# Designing a minibinder against a Paeniclostridium sordellii protein

The binder covers a mostly helical surface of a 4Fe-4S dicluster domain-containing protein from Paeniclostridium sordellii, where hydrophobic side chains mingle with polar ones beside a loop. The structures and binding effects here, however plausible, are computed rather than measured.

Target: MIDNLGEKFKSKIKVDCTACKYCIPCPRGVNIPGCFEALNNASMFDDVESVKINMYKFIEENESDASMCIECGKCEAMCPQHINIIDKLKEVKYTFK

Starting binder, 85 residues in three helices: GKEEEKFIEIAYEIMKIIFEELIEIAIKNKMTEKEFYELTQKVKDEFVKSVSKNKKVQQILRYLFYSILLIMMKRFKKLLKIIKQ

Predicted structure:
């Protein structure tokens, strides 16, 4: 039961982020783990609008959403998961536009 | 396995209890939706770290936390409307 749920989570995860926060602070204040959690939840629960109103809008209100990214690349050097953070933030921005 | 399943189920129930208490605290302190959201995120991060060092378990708990967050944000928004009336 939980094992089957774990497989469903793996198949729906857009970004394999562990929320370790080594990429924080971002020079532009992007909440990278928060943005990725929102993207994964939107995929996991197949409900972009619900994630937007219950999570992502508060990230935007803190001026820490994906639109703040200037593609400097510092976060990618720090990421132990070797995530293409810039490309994934573009996906976050598109998803919650 | 089965041990992880039981552990995750117990952690989920504990998170629900904690968040119900957070609503009471938020109402008592006249928190905004943004302040309540930020409180839930802080408590989630601390809880997830305190209950497991296994990163896969932590990931599953964060996804289960979202389902609880949805419920709690809806309840908090409803309570805020009642108070404003």
């Amino acid at each position: 039961m939980i094992d089957n749920l774990g497989e469903k989570f793996k198949s729906k995860i857009k970004v394999d982020c562990t929320a370790c926060k080594y990429c924080i602070p971002c020079p532009r204040g992007v909440n990278i783990p928060g943005c990725f959690e929102a993207l994964n939840n939107a995929s996991m629960f197949d409900d972009v609008e619900s994630v937007k109103i219950n999570m992502y809008k508060f990230i935007e209100e803190n001026e820490s959403d994906a639109s703040m990214c200037i593609e400097c690349g510092k976060c990618e050097a720090m990421c132990p998961q070797h995530i293409n953070i810039i490309d994934k933030l573009k996906e976050v921005k598109y998803t919650f536009k | 396995g089965k041990e992880e399943e039981k552990f995750i189920e117990i952690a989920y129930e504990i998170m629900k209890i904690i968040f119900e208490e957070l609503i009471e605290i938020a109402i008592k302190n006249k928190m905004t939706e943004k302040e309540f959201y930020e409180l839930t995120q802080k408590v989630k991060d601390e809880f997830v770290k305190s209950v497991s060092k296994n990163k896969k378990v932590q990931q599953i708990l964060r996804y289960l936390f979202y389902s609880i967050l949805l419920i709690m944000m809806k309840r908090f928004k409803k309570l805020l409307k009642i108070i404003k009336q």

Mutations always belong to the binder, and each mutant is made from and compared with the running best, initially the starting design.

## Helix 2 and the outlying contacts

Would Y37F be a stronger or weaker candidate for binding?

Prediction: Neither; it seems equivalent. Both rings rest against target M55 and F58, so the hydroxyl appears dispensable. The starting design stays.

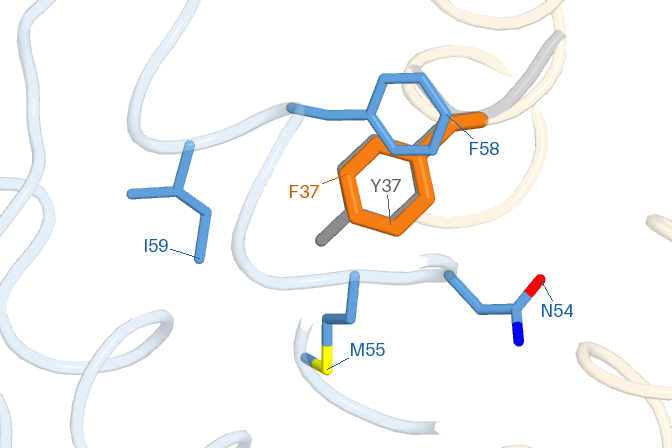
Y37F near target N54, M55, F58 and I59, with the old side chain gray, the new orange and target residues blue. Dashes in these pictures mark polar contacts in a single prediction; the discussion ignores those that don't recur across predictions.

Does E5S hold the target more tightly?

Prediction: Seemingly not; its grip stays similar, and it is set aside. In helix 1, glutamate lies against target M1 and I2 and hydrogen-bonds to their backbone, while serine only grazes I2. Escaping repulsion from target D3 may offset the loss.

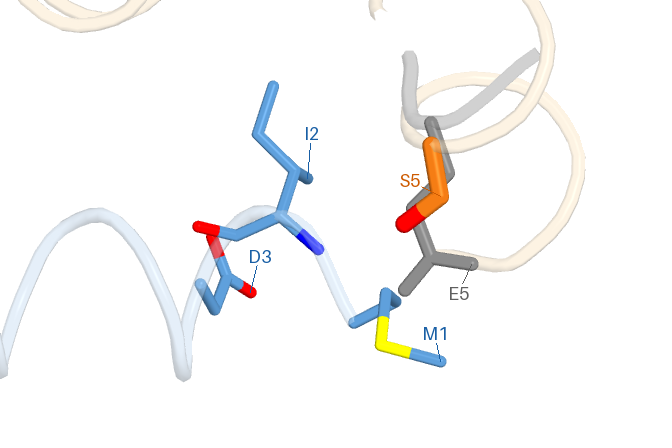
E5S beside target M1, I2 and D3.

Does combining I8L, Q41M and L70F help, hurt or do neither?

Prediction: Neutral, so none is kept. Binder position 8 loses target I2, position 41 loses a faint touch on target E37, and position 70 trades target N54 for S50. Individual effects could be cancelling.

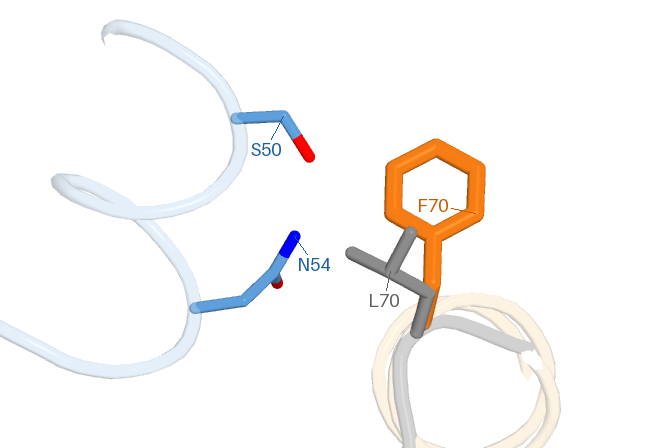
L70F beside target S50 and N54.

Is R62E deleterious to binding?

Prediction: Yes, severely, and it is rejected. This helix 3 arginine lies against target A19; with glutamate, no reliable complex emerges. Reversing the charge near acidic target E37 is a possible cause.

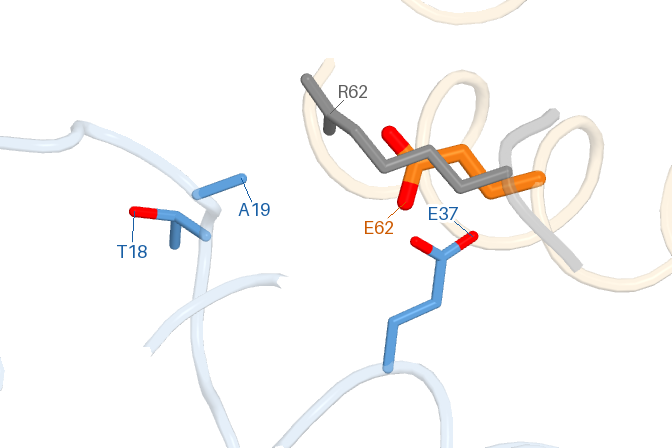
R62E near target T18, A19 and E37.

What happens to affinity with K34L?

Prediction: Affinity rises, making this the running best. Leucine gives up lysine's hydrogen bond to target N62 but keeps the contact with F58. A wholly nonpolar side chain probably suits that ring better.

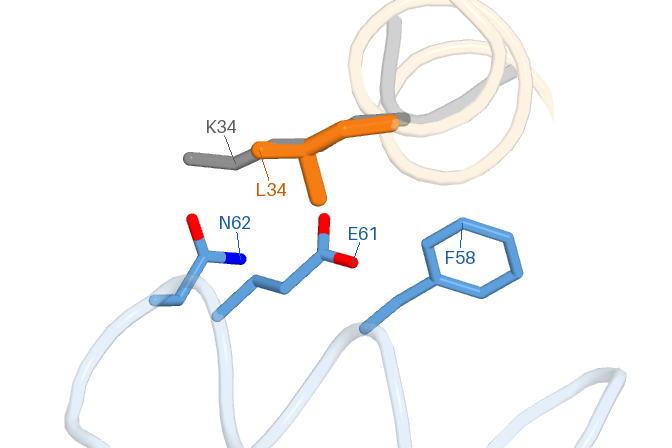
K34L near target F58, E61 and N62.

## Along helices 2 and 3

Would K56E make a stronger or weaker candidate?

Prediction: Neither; it seems equivalent and is not adopted. A salt bridge to target D3 becomes a pairing of negative charges, suggesting that the bridge contributes little.

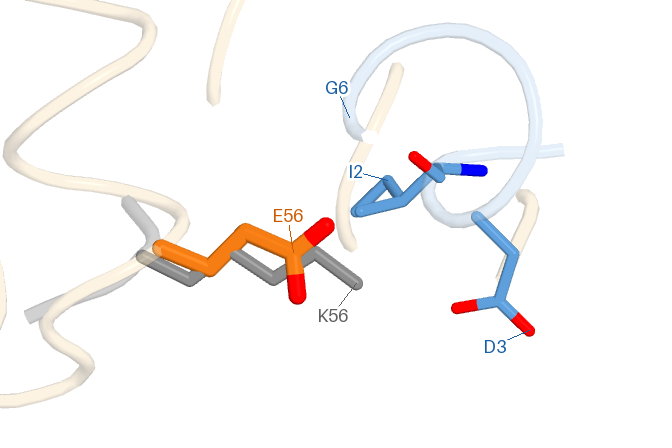
K56E near target I2, D3 and G6.

Does Y37L tighten the hold on the target?

Prediction: Seemingly not; its grip loosens drastically, and it is discarded. Tyrosine covers target M55 and F58, whereas the leucine mutant cannot be placed dependably. Since phenylalanine is tolerated, this site seems to need a broad aromatic ring.

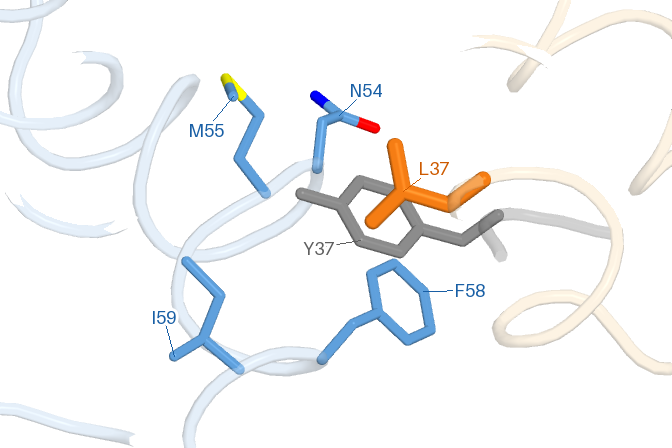
Y37L near target N54, M55, F58 and I59.

Is Y66F helpful, harmful or neutral?

Prediction: Neutral, leaving the running best unchanged. The hydrogen bond to the backbone of target V51 disappears, but the ring still nestles among N41, F45, V51 and M55. That packing appears to matter more than the hydroxyl.

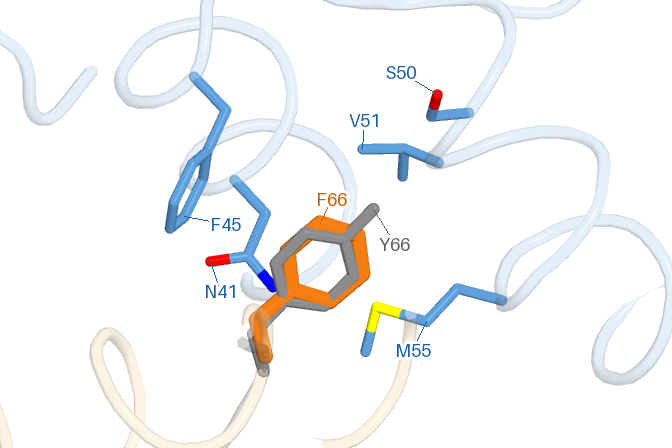
Y66F among target N41, F45, S50, V51 and M55.

Does E38N harm binding?

Prediction: No; it is highly advantageous and joins K34L in the running best. Both side chains hydrogen-bond to target N62, so the contacts do not explain the gain. Shedding negative charge near target E61 might contribute.

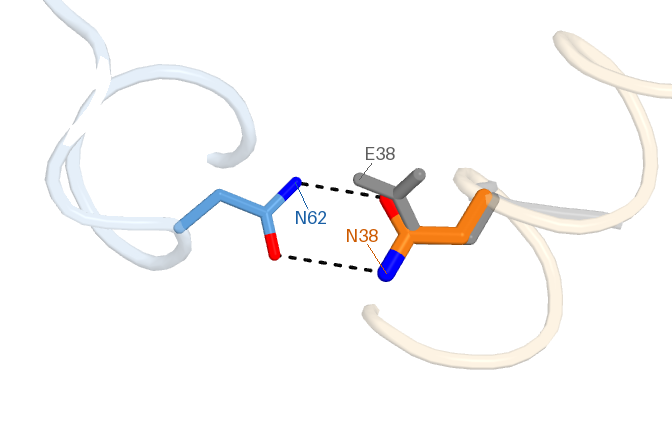
E38N beside target N62.

How does affinity respond to Y37F, Y66F and K84N together?

Prediction: Affinity rises, and all three are carried forward. The rings keep their packing partners, position 66 loses its hydrogen bond, and position 84 makes no lasting contact before or after. Binder Y63 gains target F45, while binder Q59 exchanges hydrogen bonds to target D16 and C17 for contact with I13. Each ring change was neutral alone in an earlier design, and no single mutation can take the credit.

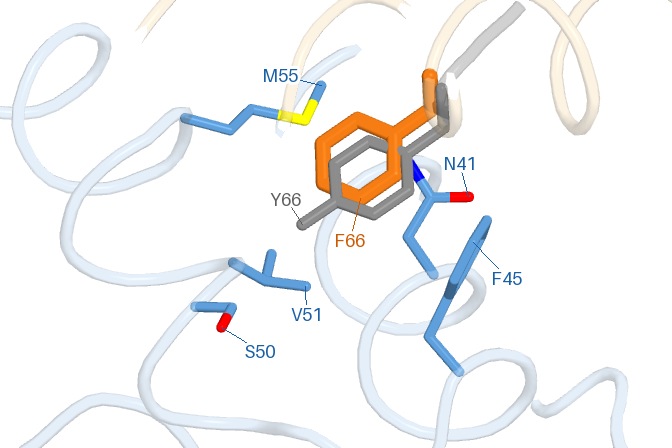
Y66F, in the triple mutant, among target N41, F45, S50, V51 and M55.

## Around the target's N54, K57 and F58

Would E33R be a stronger or weaker binder?

Prediction: Weaker, it seems, so glutamate stays. Either residue contacts target F58, but arginine brings positive charge near target K57, glutamate's salt-bridge partner in the starting design. Repulsion is plausible, though small contacts elsewhere also vanish.

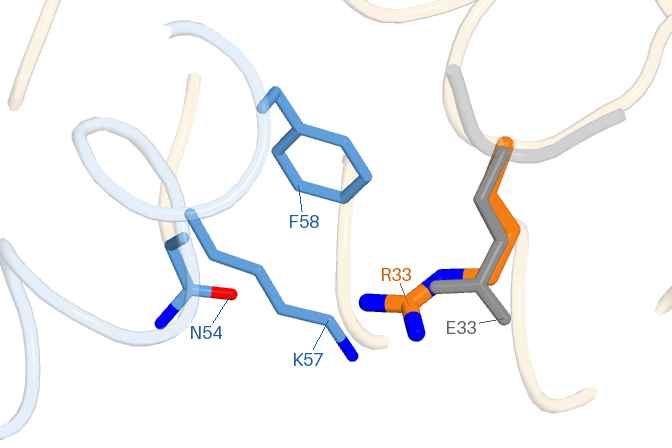
E33R near target N54, K57 and F58.

Does the mutant with Q41E, Y63F and K77R hold on more tightly?

Prediction: Seemingly yes, and it becomes the running best. Binder R77 keeps lysine's hydrogen bond to target N54 and adds one to the I53 backbone, despite the positive K57 nearby. Binder F63 retains tyrosine's hydrophobic partners, target L5, F9, M44 and F45. Binder E41 sits near the similarly charged target E37, and the E33 bridge to target K57 returns. Which mutation drives the gain is unresolved.

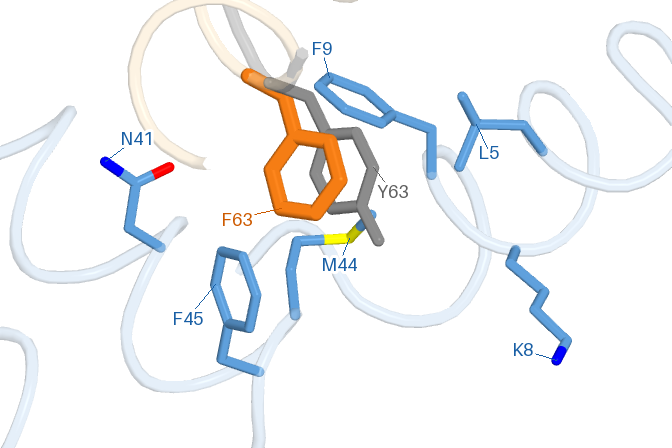
Y63F near target L5, K8, F9, N41, M44 and F45.

Does R77M help, hurt or leave things level?

Prediction: It hurts, and arginine is retained. Methionine cannot reproduce the hydrogen bonds to target I53 and N54, and merely brushes N54 and F58. Those bonds apparently outweigh any repulsion from target K57.

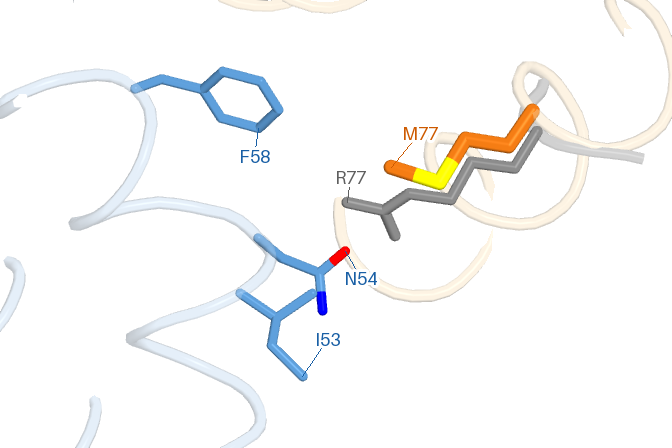
R77M near target I53, N54 and F58.

Is the combination of F37Y, Q58V and R77E deleterious?

Prediction: Yes, and it is dropped. Binder position 37 still covers target M55 and F58, and position 58 still skims target T18, but E77 loses arginine's hydrogen bonds. Given R77M, that loss is the likeliest cause, although this mutant does not isolate it.

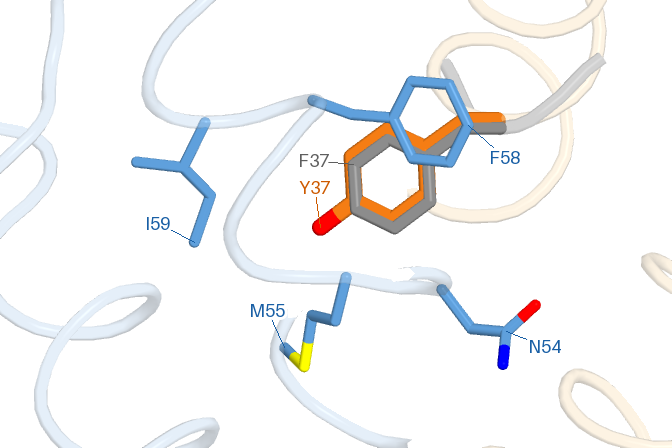
F37Y near target N54, M55, F58 and I59.

## From the central patch to the rim

What becomes of affinity with G1R, F37M and F66A?

Prediction: Affinity falls sharply, so the running best stands. Binder M37 keeps target F58 but loses M55, and of its predecessor's partners, A66 reaches only target F45. Position 1 has no stable contact either way. Binder L69 and L70 now meet target M55, apparently without making up for the missing rings, whose separate costs are unknown.

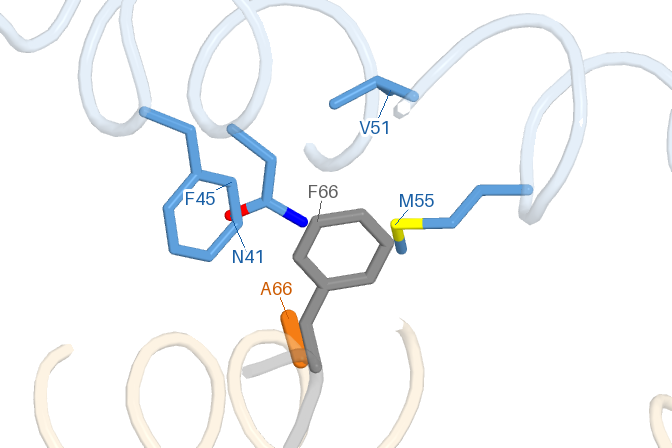
F66A among target N41, F45, V51 and M55.

Would R62F be a stronger or weaker candidate?

Prediction: Much weaker, it seems, and it is not kept. Arginine now lies against target E37, whereas phenylalanine scarcely reaches E37 or A19. Together with R62E, this suggests a need for a long, positive side chain, though no salt bridge is seen.

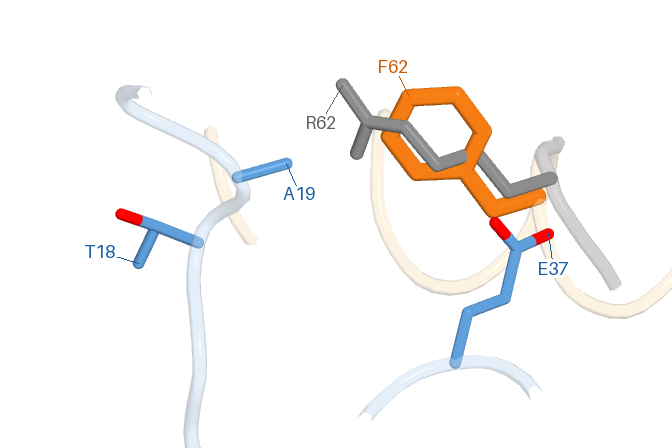
R62F near target T18, A19 and E37.

Does E5Y give a tighter hold?

Prediction: Seemingly not; its grip stays similar, and glutamate remains. Tyrosine keeps contact with target I2 but loses both the backbone hydrogen bond to D3 and the charge repulsion there. As with serine, this position looks permissive.

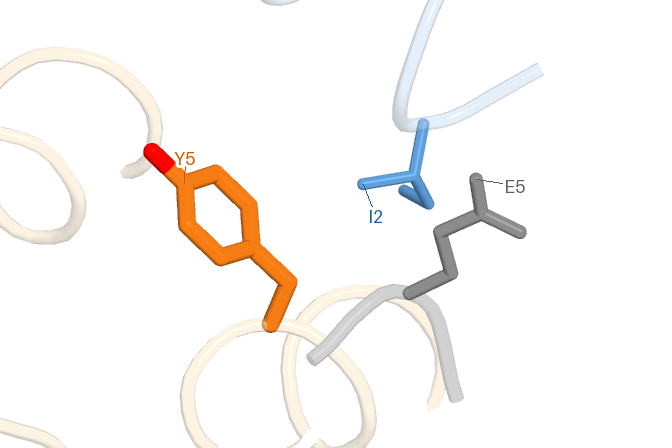
E5Y beside target I2, with the old binder superimposed on the new pose.

## What this target wants

The overall best carries K34L, Y37F, E38N, Q41E, Y63F, Y66F, K77R and K84N. It has a confidently modelled interface and is predicted to bind far better than the start.

Final binder: GKEEEKFIEIAYEIMKIIFEELIEIAIKNKMTELEFFNLTEKVKDEFVKSVSKNKKVQQILRFLFFSILLIMMKRFRKLLKIINQ

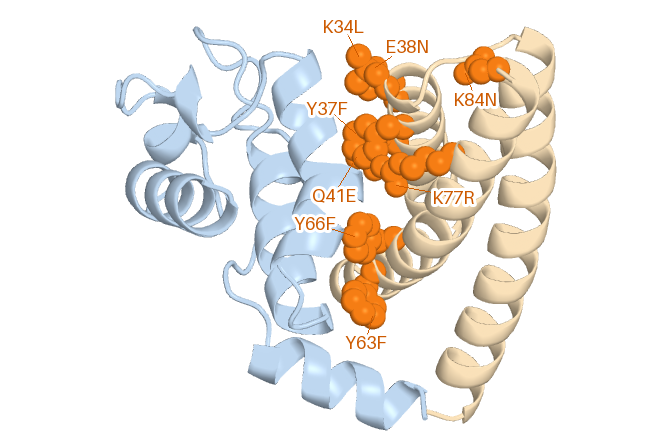
The final complex, with the target pale blue, the binder pale orange and side chains that differ from the start as orange spheres.

The predictions favor an aromatic core: binder position 37 against target M55 and F58, position 66 among target N41, F45, V51 and M55, and position 63 against target L5, F9, M44 and F45. Phenylalanine serves at all three, though nothing smaller is tested at 63. Alongside, they favor leucine at binder position 34 against target F58, and asparagine at 38 facing target N62.

Around that core, they favor arginine at binder position 62 near target E37, a long hydrogen-bond donor at 77 for target I53 and N54, and glutamate at 33 near target K57. Binder positions 5 and 56 tolerate the changes tried. The predictions argue against replacing the ring at 37 with leucine, removing the rings at 37 and 66 together, putting glutamate or phenylalanine at 62, placing arginine at 33, or giving up the hydrogen bonds at 77.